# A minibinder against a PepSY domain-containing protein

The binder covers a patch of a PepSY domain-containing protein from Vibrionaceae, made up of a strand, its flanking loops and nearby helices. The patch offers exposed backbone, hydrophobic side chains and charges of both signs. All structures here are computed, and every statement about binding is a prediction drawn from a modelled interface, with nothing measured.

Target sequence: MLKKSVIYLAALLSIFSQNVLADNHQNGHELVQDIQTADTRIEIDEDQDEVYEAVKLGLIKPFSELYTTVAQDFNGRIIKVELEEDDDEWTYELKIVHNNNVLKVEYNAANLAITEIKGRDIRAALK

Starting binder, 65 residues: SLFKKVTDATIAFMRSKGWPLTVSGVEENEDELKAYIKLMAKKFSDDYRDEIVDVGLWILKKQNQ

This is the structural model for those sequences.
Amino acid sequence: MLKKSVIYLAALLSIFSQNVLADNHQNGHELVQDIQTADTRIEIDEDQDEVYEAVKLGLIKPFSELYTTVAQDFNGRIIKVELEEDDDEWTYELKIVHNNNVLKVEYNAANLAITEIKGRDIRAALK
Amino acid sequence: SLFKKVTDATIAFMRSKGWPLTVSGVEENEDELKAYIKLMAKKFSDDYRDEIVDVGLWILKKQNQ
């Protein structure tokens, strides 16, 4: 077995090498937020490296694709975007304001399929 | 995930009928699909309302065609 000091050095070098080779591993939240979203509350519930890896694996489409898709689907304005993971499935949860109604909308983050819509007058908000 | 469950069940129903998974396939069979979506929405939702059928049909056209 290696001495305790050598084990710590090898673990540190492995972590350091990953960070050097992939500048964005600690920038997963920034990687997914590839457009500016003024006046929108952003909540990302998972760590930087977990989000980074999920984006690289195609498990999360970034905000540019999300906002394009939402603009095709909904009238109104996005006031909140939450990204969360449960049981290895990533979800975007949005709040959209249309005609003084707030809709809760969920998209699968990998394929941008609508999985939930809650609120009043949903049909009026759909394009 | 009401609309995920409704959409998945409705696509399986279309496949069992041999209907194309296209906007045309949905529109040609719209009355029967609305009836099936209603059945599934009542199965999967505690708070059914008729709006859910129209939203479900909209999602089906948007996402699978």

The binder's first helix meets the target strand at Thr115 to Ile117, while its third helix lies across target Asp73, Ile114, Ile122 and Leu126. Each round makes replacements in the parent sequence, the best design up to that point.

## Round 1: W58R and K62Y

W58R with K62Y may render the binder far less potent than the parent sequence. In the parent's third helix, Trp58 rests against target Asp73, Ile114, Leu126 and Lys127, and Lys62 forms a salt bridge with Asp73. The variant cannot be placed reliably. Losing either the broad ring or the charge pairing could be responsible.

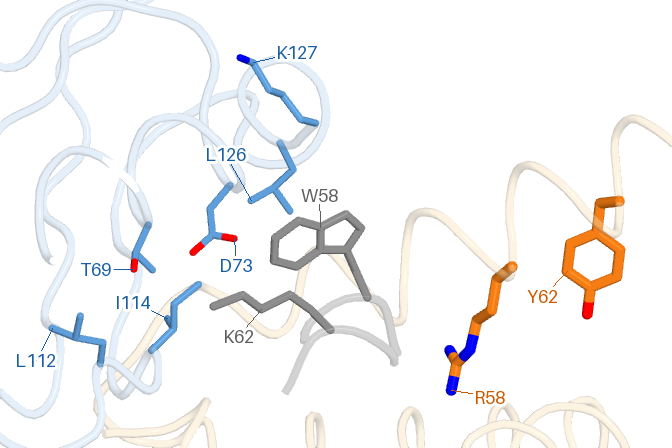
W58R and K62Y laid onto the parent pose near target Asp73, Ile114 and Leu126, with old side chains gray, new ones orange and target residues blue. Throughout, dashed lines are the polar contacts of just the one model drawn; some don't hold up in repeat predictions, and the text doesn't count them.

## Round 2: F3I

Predicted affinity after F3I: greatly reduced. Binder Phe3, in the first helix, hydrogen-bonds backbone to backbone with target Thr115 and lies against Glu116 and Ile117. Isoleucine yields no dependable pose, suggesting that a smaller, branched hydrophobe cannot stand in for the flat ring.

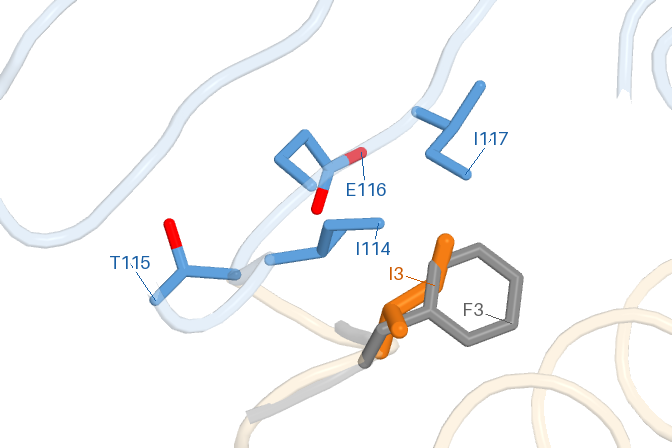
F3I superimposed on the parent pose beside target Thr115, Glu116 and Ile117.

## Round 3: F3W and V55I

With F3W and V55I in place, the binder is predicted to underperform the parent sequence badly. Both replacements enlarge side chains that touch the target: Phe3 at the strand, and third-helix Val55 against target Ile122 and Leu126. The variant's placement is uncertain, and crowding at either site is plausible.

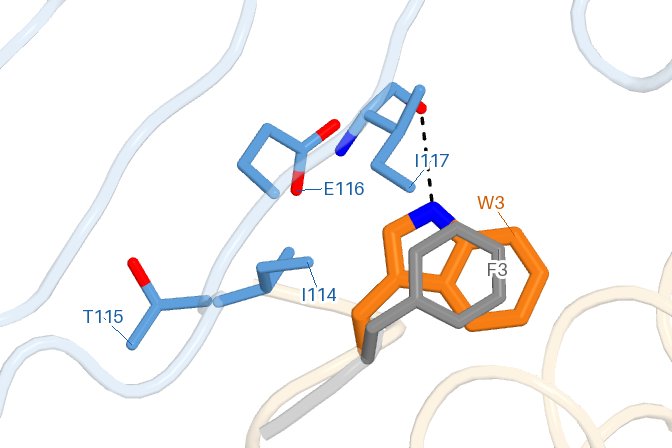
F3W near target Ile114, Thr115, Glu116 and Ile117.

## Round 4: W58H and I59Q

The W58H and I59Q variant gives a large predicted affinity loss. Binder Trp58 and Ile59 both cover target Ile114 in the parent. Histidine and glutamine are more polar and probably cover it poorly, though no trustworthy complex emerges to show which matters.

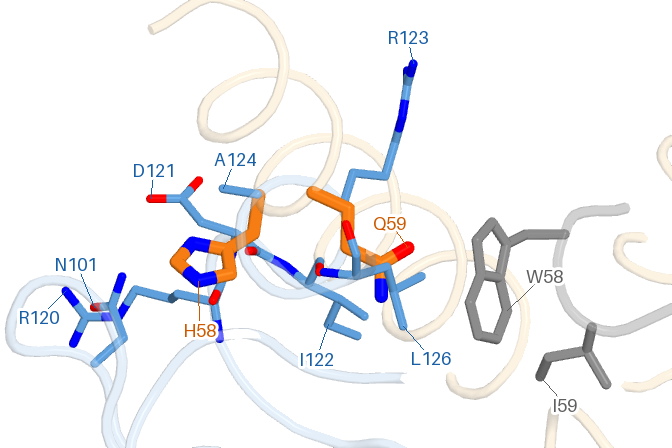
W58H and I59Q laid onto the parent pose, with target Ile122, Arg123 and Leu126 drawn.

## Round 5: V55T and Q63R

V55T and Q63R modify the binder, and its computed affinity falls steeply. Threonine puts a hydroxyl where binder Val55 meets the hydrophobic Ile122 and Leu126 of the target. Arginine replaces Gln63, which hydrogen-bonds from the third helix to the target's Ile114 backbone. With the pose unresolved, either change may be costly.

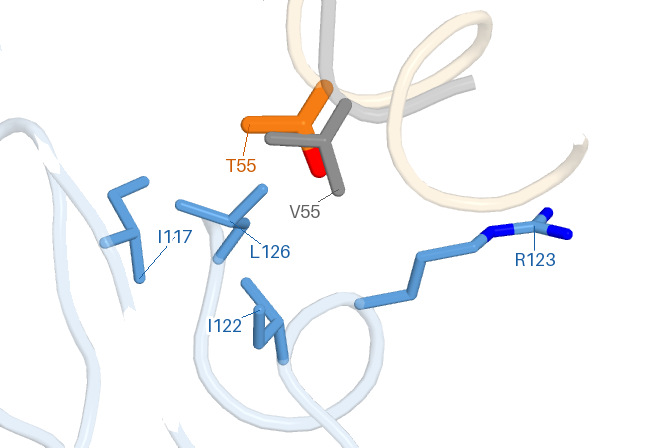
V55T overlaid on the parent pose near target Ile117, Ile122 and Leu126.

## Round 6: S1A and I59K

S1A with I59K may leave the binder much less potent than the parent sequence. Binder Ser1, at the chain's start, only grazes target Thr115 and Glu116, whereas Ile59 sits against Ile114. Putting a charge at that hydrophobic contact is the likelier problem, but the replacements are not separated and the binding geometry is unclear.

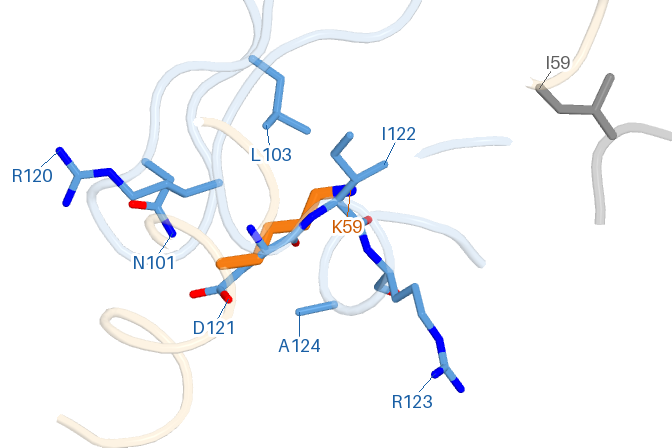
I59K laid onto the parent pose, with target Asn101, Arg120 and Ile122 drawn.

## Round 7: K4Y

Expected affinity after K4Y: sharply reduced. Binder Lys4, in the first helix, leans on target Thr115 and shares a backbone hydrogen bond with it. Tyrosine has the same backbone atoms, yet no convincing pose results. Its side chain may suit this close approach less well than lysine's long, flexible, charged one.

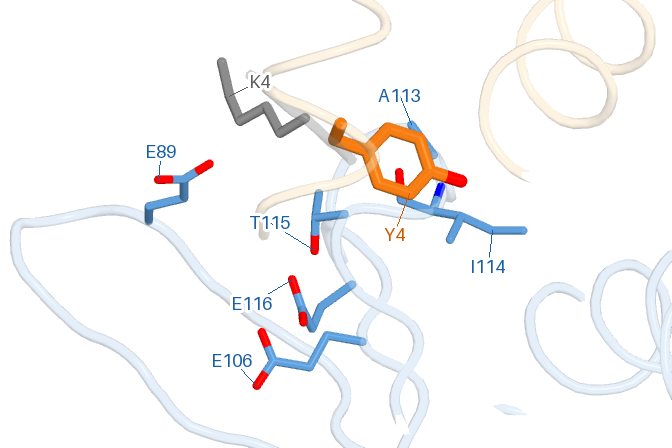
K4Y superimposed on the parent pose near target Glu89, Glu106 and Thr115.

## Round 8: F3L and K62R

Carrying F3L and K62R, the binder falls far short of the parent sequence in prediction. Leucine keeps binder position 3 hydrophobic, and arginine keeps a positive charge available for target Asp73, but the complex cannot be modelled with confidence. Round 2 makes the missing ring a suspect without clearing the arginine.

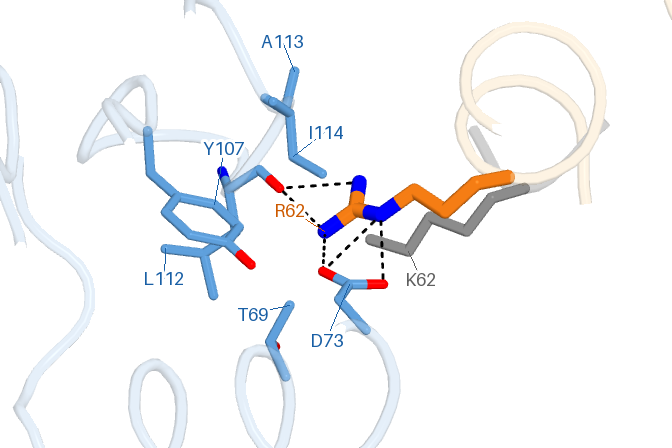
K62R near target Thr69, Asp73 and Ile114.

## Round 9: L2I and E51L

The L2I and E51L variant shows a predicted affinity loss. In the first helix, binder Leu2 hydrogen-bonds through its backbone to target Glu116, which Ile2 merely brushes. In the third, Glu51 touches target Ile122 and hydrogen-bonds to the backbone of Ile122 and Arg123. Leu51 has no polar group for this and simply rests on Arg123.

Binder Ser1 gains hydrogen bonds to target Thr115 and Glu116, apparently too little compensation. Binder Phe3 and Arg49 lose theirs to target Thr115 and Gly119, and Val55 leaves Ile122.

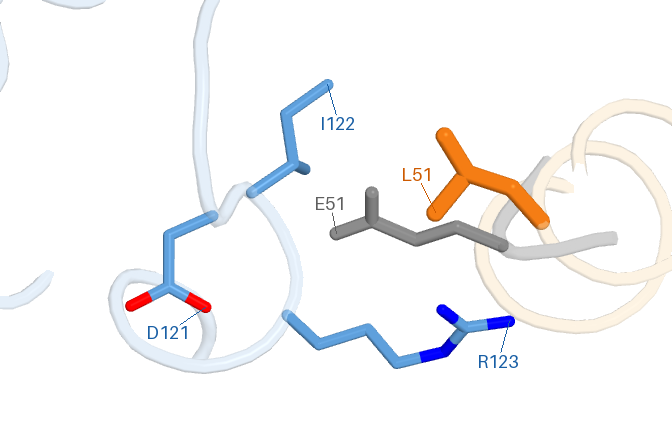
E51L beside target Asp121, Ile122 and Arg123.

## Round 10: I59F

I59F alters the binder, and its modelled affinity falls. Phe59 still contacts target Ile114, but binder Phe3 and Lys4 lose their backbone bonds to Thr115, and binder Arg49 comes near the like-charged target Arg120. New hydrogen bonds from binder Ser1 and Glu51 to target backbone do not appear to make up for this. The larger ring may shift how the binder sits.

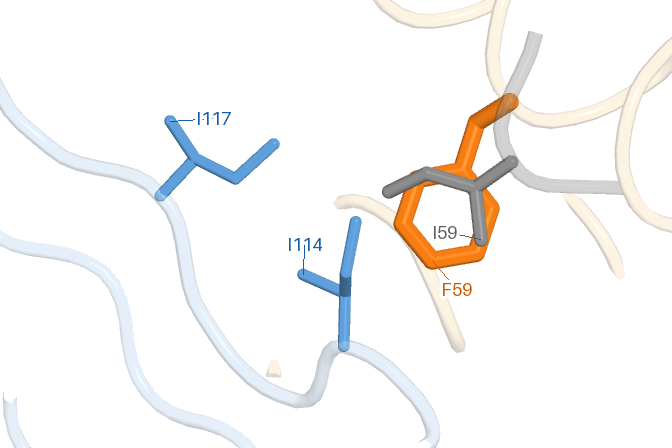
I59F next to target Ile114 and Ile117.

## Round 11: W58F and K62Y

W58F with K62Y may make the binder far less potent than the parent sequence. Phenylalanine offers target Ile114 and Leu126 a smaller ring, and tyrosine cannot form a salt bridge with Asp73. No reliable arrangement is found. Because K62Y also appears in round 1, neither round establishes that tryptophan itself is required.

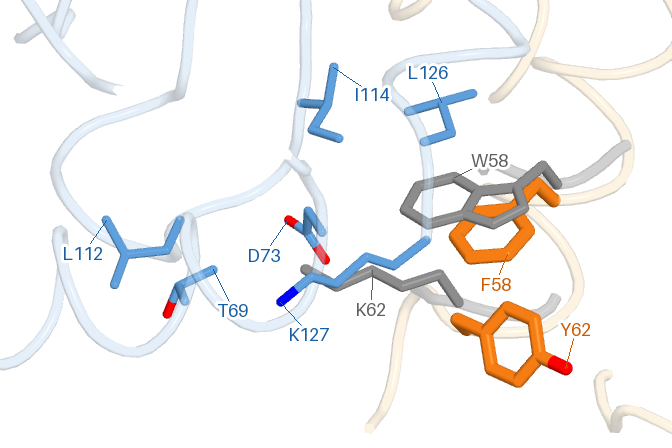
W58F and K62Y overlaid on the parent pose near target Asp73, Ile114, Leu126 and Lys127.

## Round 12: L2F and K34R

Predicted affinity after L2F and K34R: improved. Binder Phe2 keeps the backbone hydrogen bond to target Glu116, and position 34, in the second helix, has no lasting target contact before or after. Binder Arg49 even loses its bond to target Gly119, so the contacts do not explain the gain. This variant becomes the parent sequence.

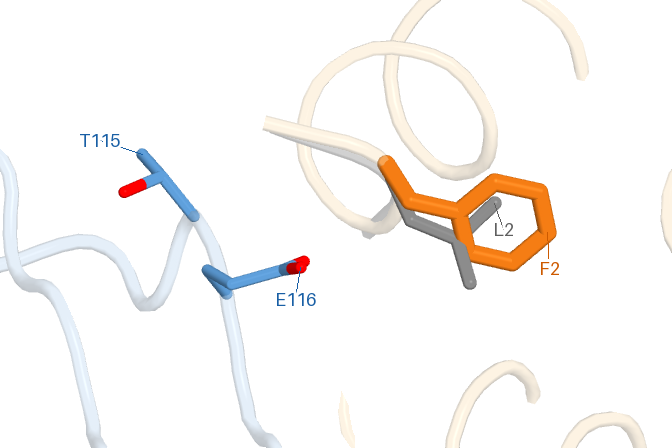
L2F beside target Thr115 and Glu116.

## Round 13: S16E and Y36F

With S16E and Y36F in place, the binder is predicted to outperform the parent sequence. Neither position, in the first and second helices respectively, steadily touches the target. Binder Arg49 regains its bond to target Gly119, and Val55 now reaches target Arg123, although binder Asp54 loses a salt bridge to that arginine. The effect is presumably indirect, perhaps through helix stability or packing. Both replacements carry forward.

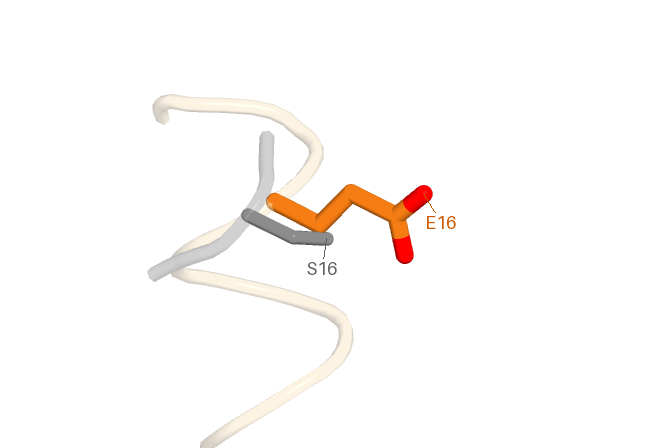
S16E, with no target residue near enough to draw.

## Round 14: A35S and R49K

The A35S and R49K variant is at rough parity with the parent sequence in predicted affinity. Position 35, in the binder's second helix, stays clear of the target. Loop residue Lys49 lacks arginine's hydrogen bond to the target's Gly119 backbone, and binder Asp54 leaves target Arg123, while Trp58 gains a bond to the backbone of target Lys127. As in round 12, the Gly119 bond looks dispensable. The parent is retained.

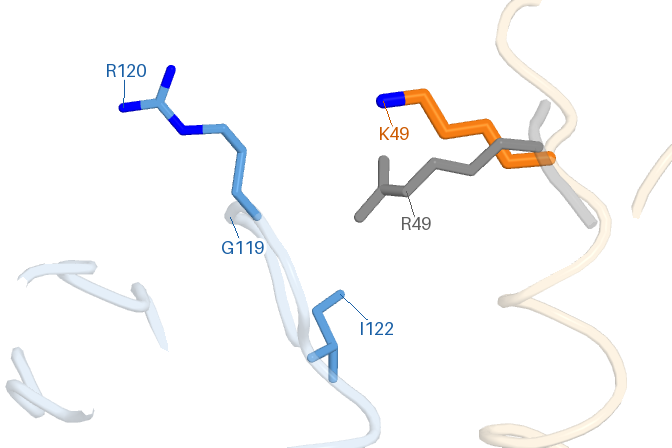
R49K near target Gly119, Arg120 and Ile122.

## Round 15: E51L and K62L

E51L and K62L modify the binder, and its predicted affinity falls a long way. Binder Glu51 holds the backbone of target Ile122 and Arg123 despite the like charge of nearby Asp121, and Lys62 pairs with target Asp73. Neither leucine keeps a steady contact, and the binder adopts a different pose. These polar groups may anchor opposite ends of the third helix.

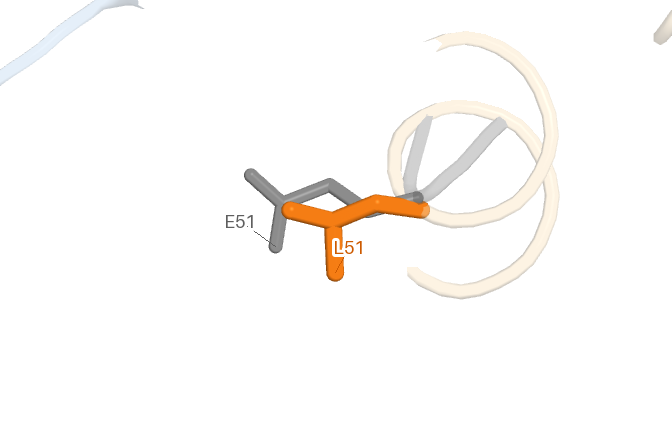
E51L with the old binder laid onto the new pose, and no target residue close enough to draw.

## Round 16: N64L

N64L may render the binder more potent than the parent sequence. Neither residue makes a persistent target contact from the end of the third helix, and the only contact change is binder Asp54 leaving target Arg123. Leucine favors helices more than asparagine does and may steady this end, though the contacts offer no explanation. N64L joins the parent sequence.

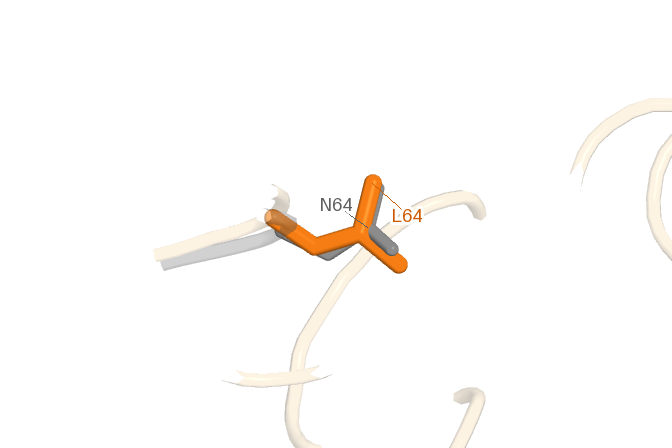
N64L, with no target residue within drawing range.

## Round 17: K4T and R49I

Computed affinity after K4T and R49I: greatly reduced. Binder Thr4 hardly reaches target Thr115, Ile49 gives up the Gly119 bond, and Phe3 loses its hold on target Thr115, Glu116 and Ile117. Since the Gly119 bond seems optional, the short, branched threonine is the stronger suspect, in keeping with the sensitivity of position 4 in round 7. A contribution from R49I remains possible.

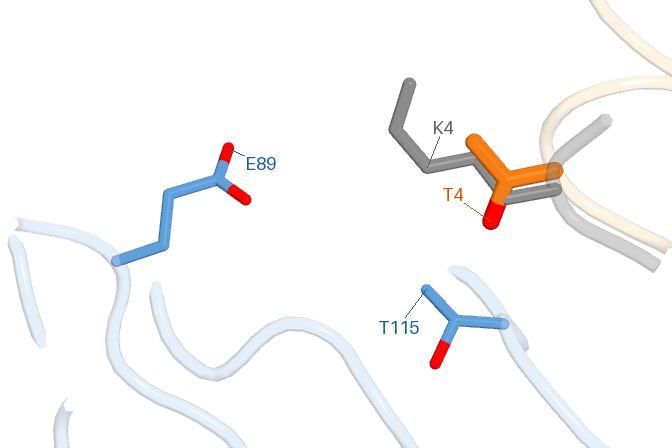
K4T near target Glu89 and Thr115.

## The final design

The best design comes from round 16 and carries L2F, S16E, K34R, Y36F and N64L. It is predicted to bind far better than the starting sequence, with a confidently modelled interface.

Final sequence: SFFKKVTDATIAFMREKGWPLTVSGVEENEDELRAFIKLMAKKFSDDYRDEIVDVGLWILKKQLQ

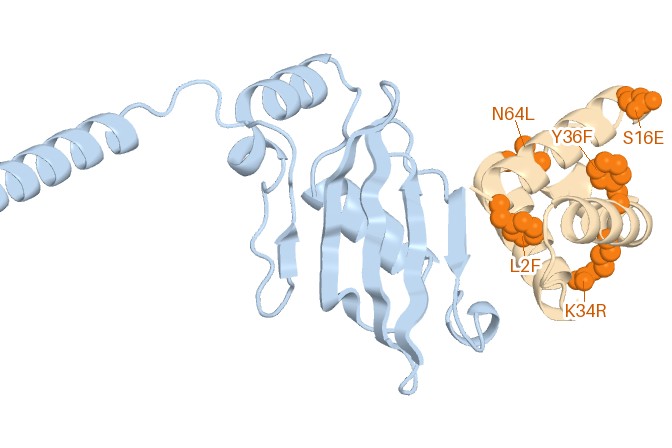
The whole final complex, with the target pale blue, the binder pale orange and side chains that differ from the start as orange spheres.

## What the target wants from a binder

At the target's Thr115 to Ile117 strand, the predictions favor backbone hydrogen bonds from binder positions 2 to 4, with phenylalanine at 3 and lysine at 4. Along the third helix, they favor a compact hydrophobe, Val55, against target Ile122 and Leu126, and the broad Trp58 ring and aliphatic Ile59 over target Ile114. Polar anchors flank these: binder Glu51 at the target's Ile122 backbone, and the positive Lys62 at target Asp73. Support for positions 51, 55, 58 and 62 comes only from paired replacements. Binder position 49 appears to accept lysine as well as arginine.

The clearest things to avoid are isoleucine at 3, tyrosine at 4 and phenylalanine at 59, each of which lowers predicted affinity on its own. Polar groups at the hydrophobic contacts and leucines in place of the polar anchors also look unfavorable. The predicted gains come from preserving these contacts while changing positions whose side chains have little or no direct contact with the target.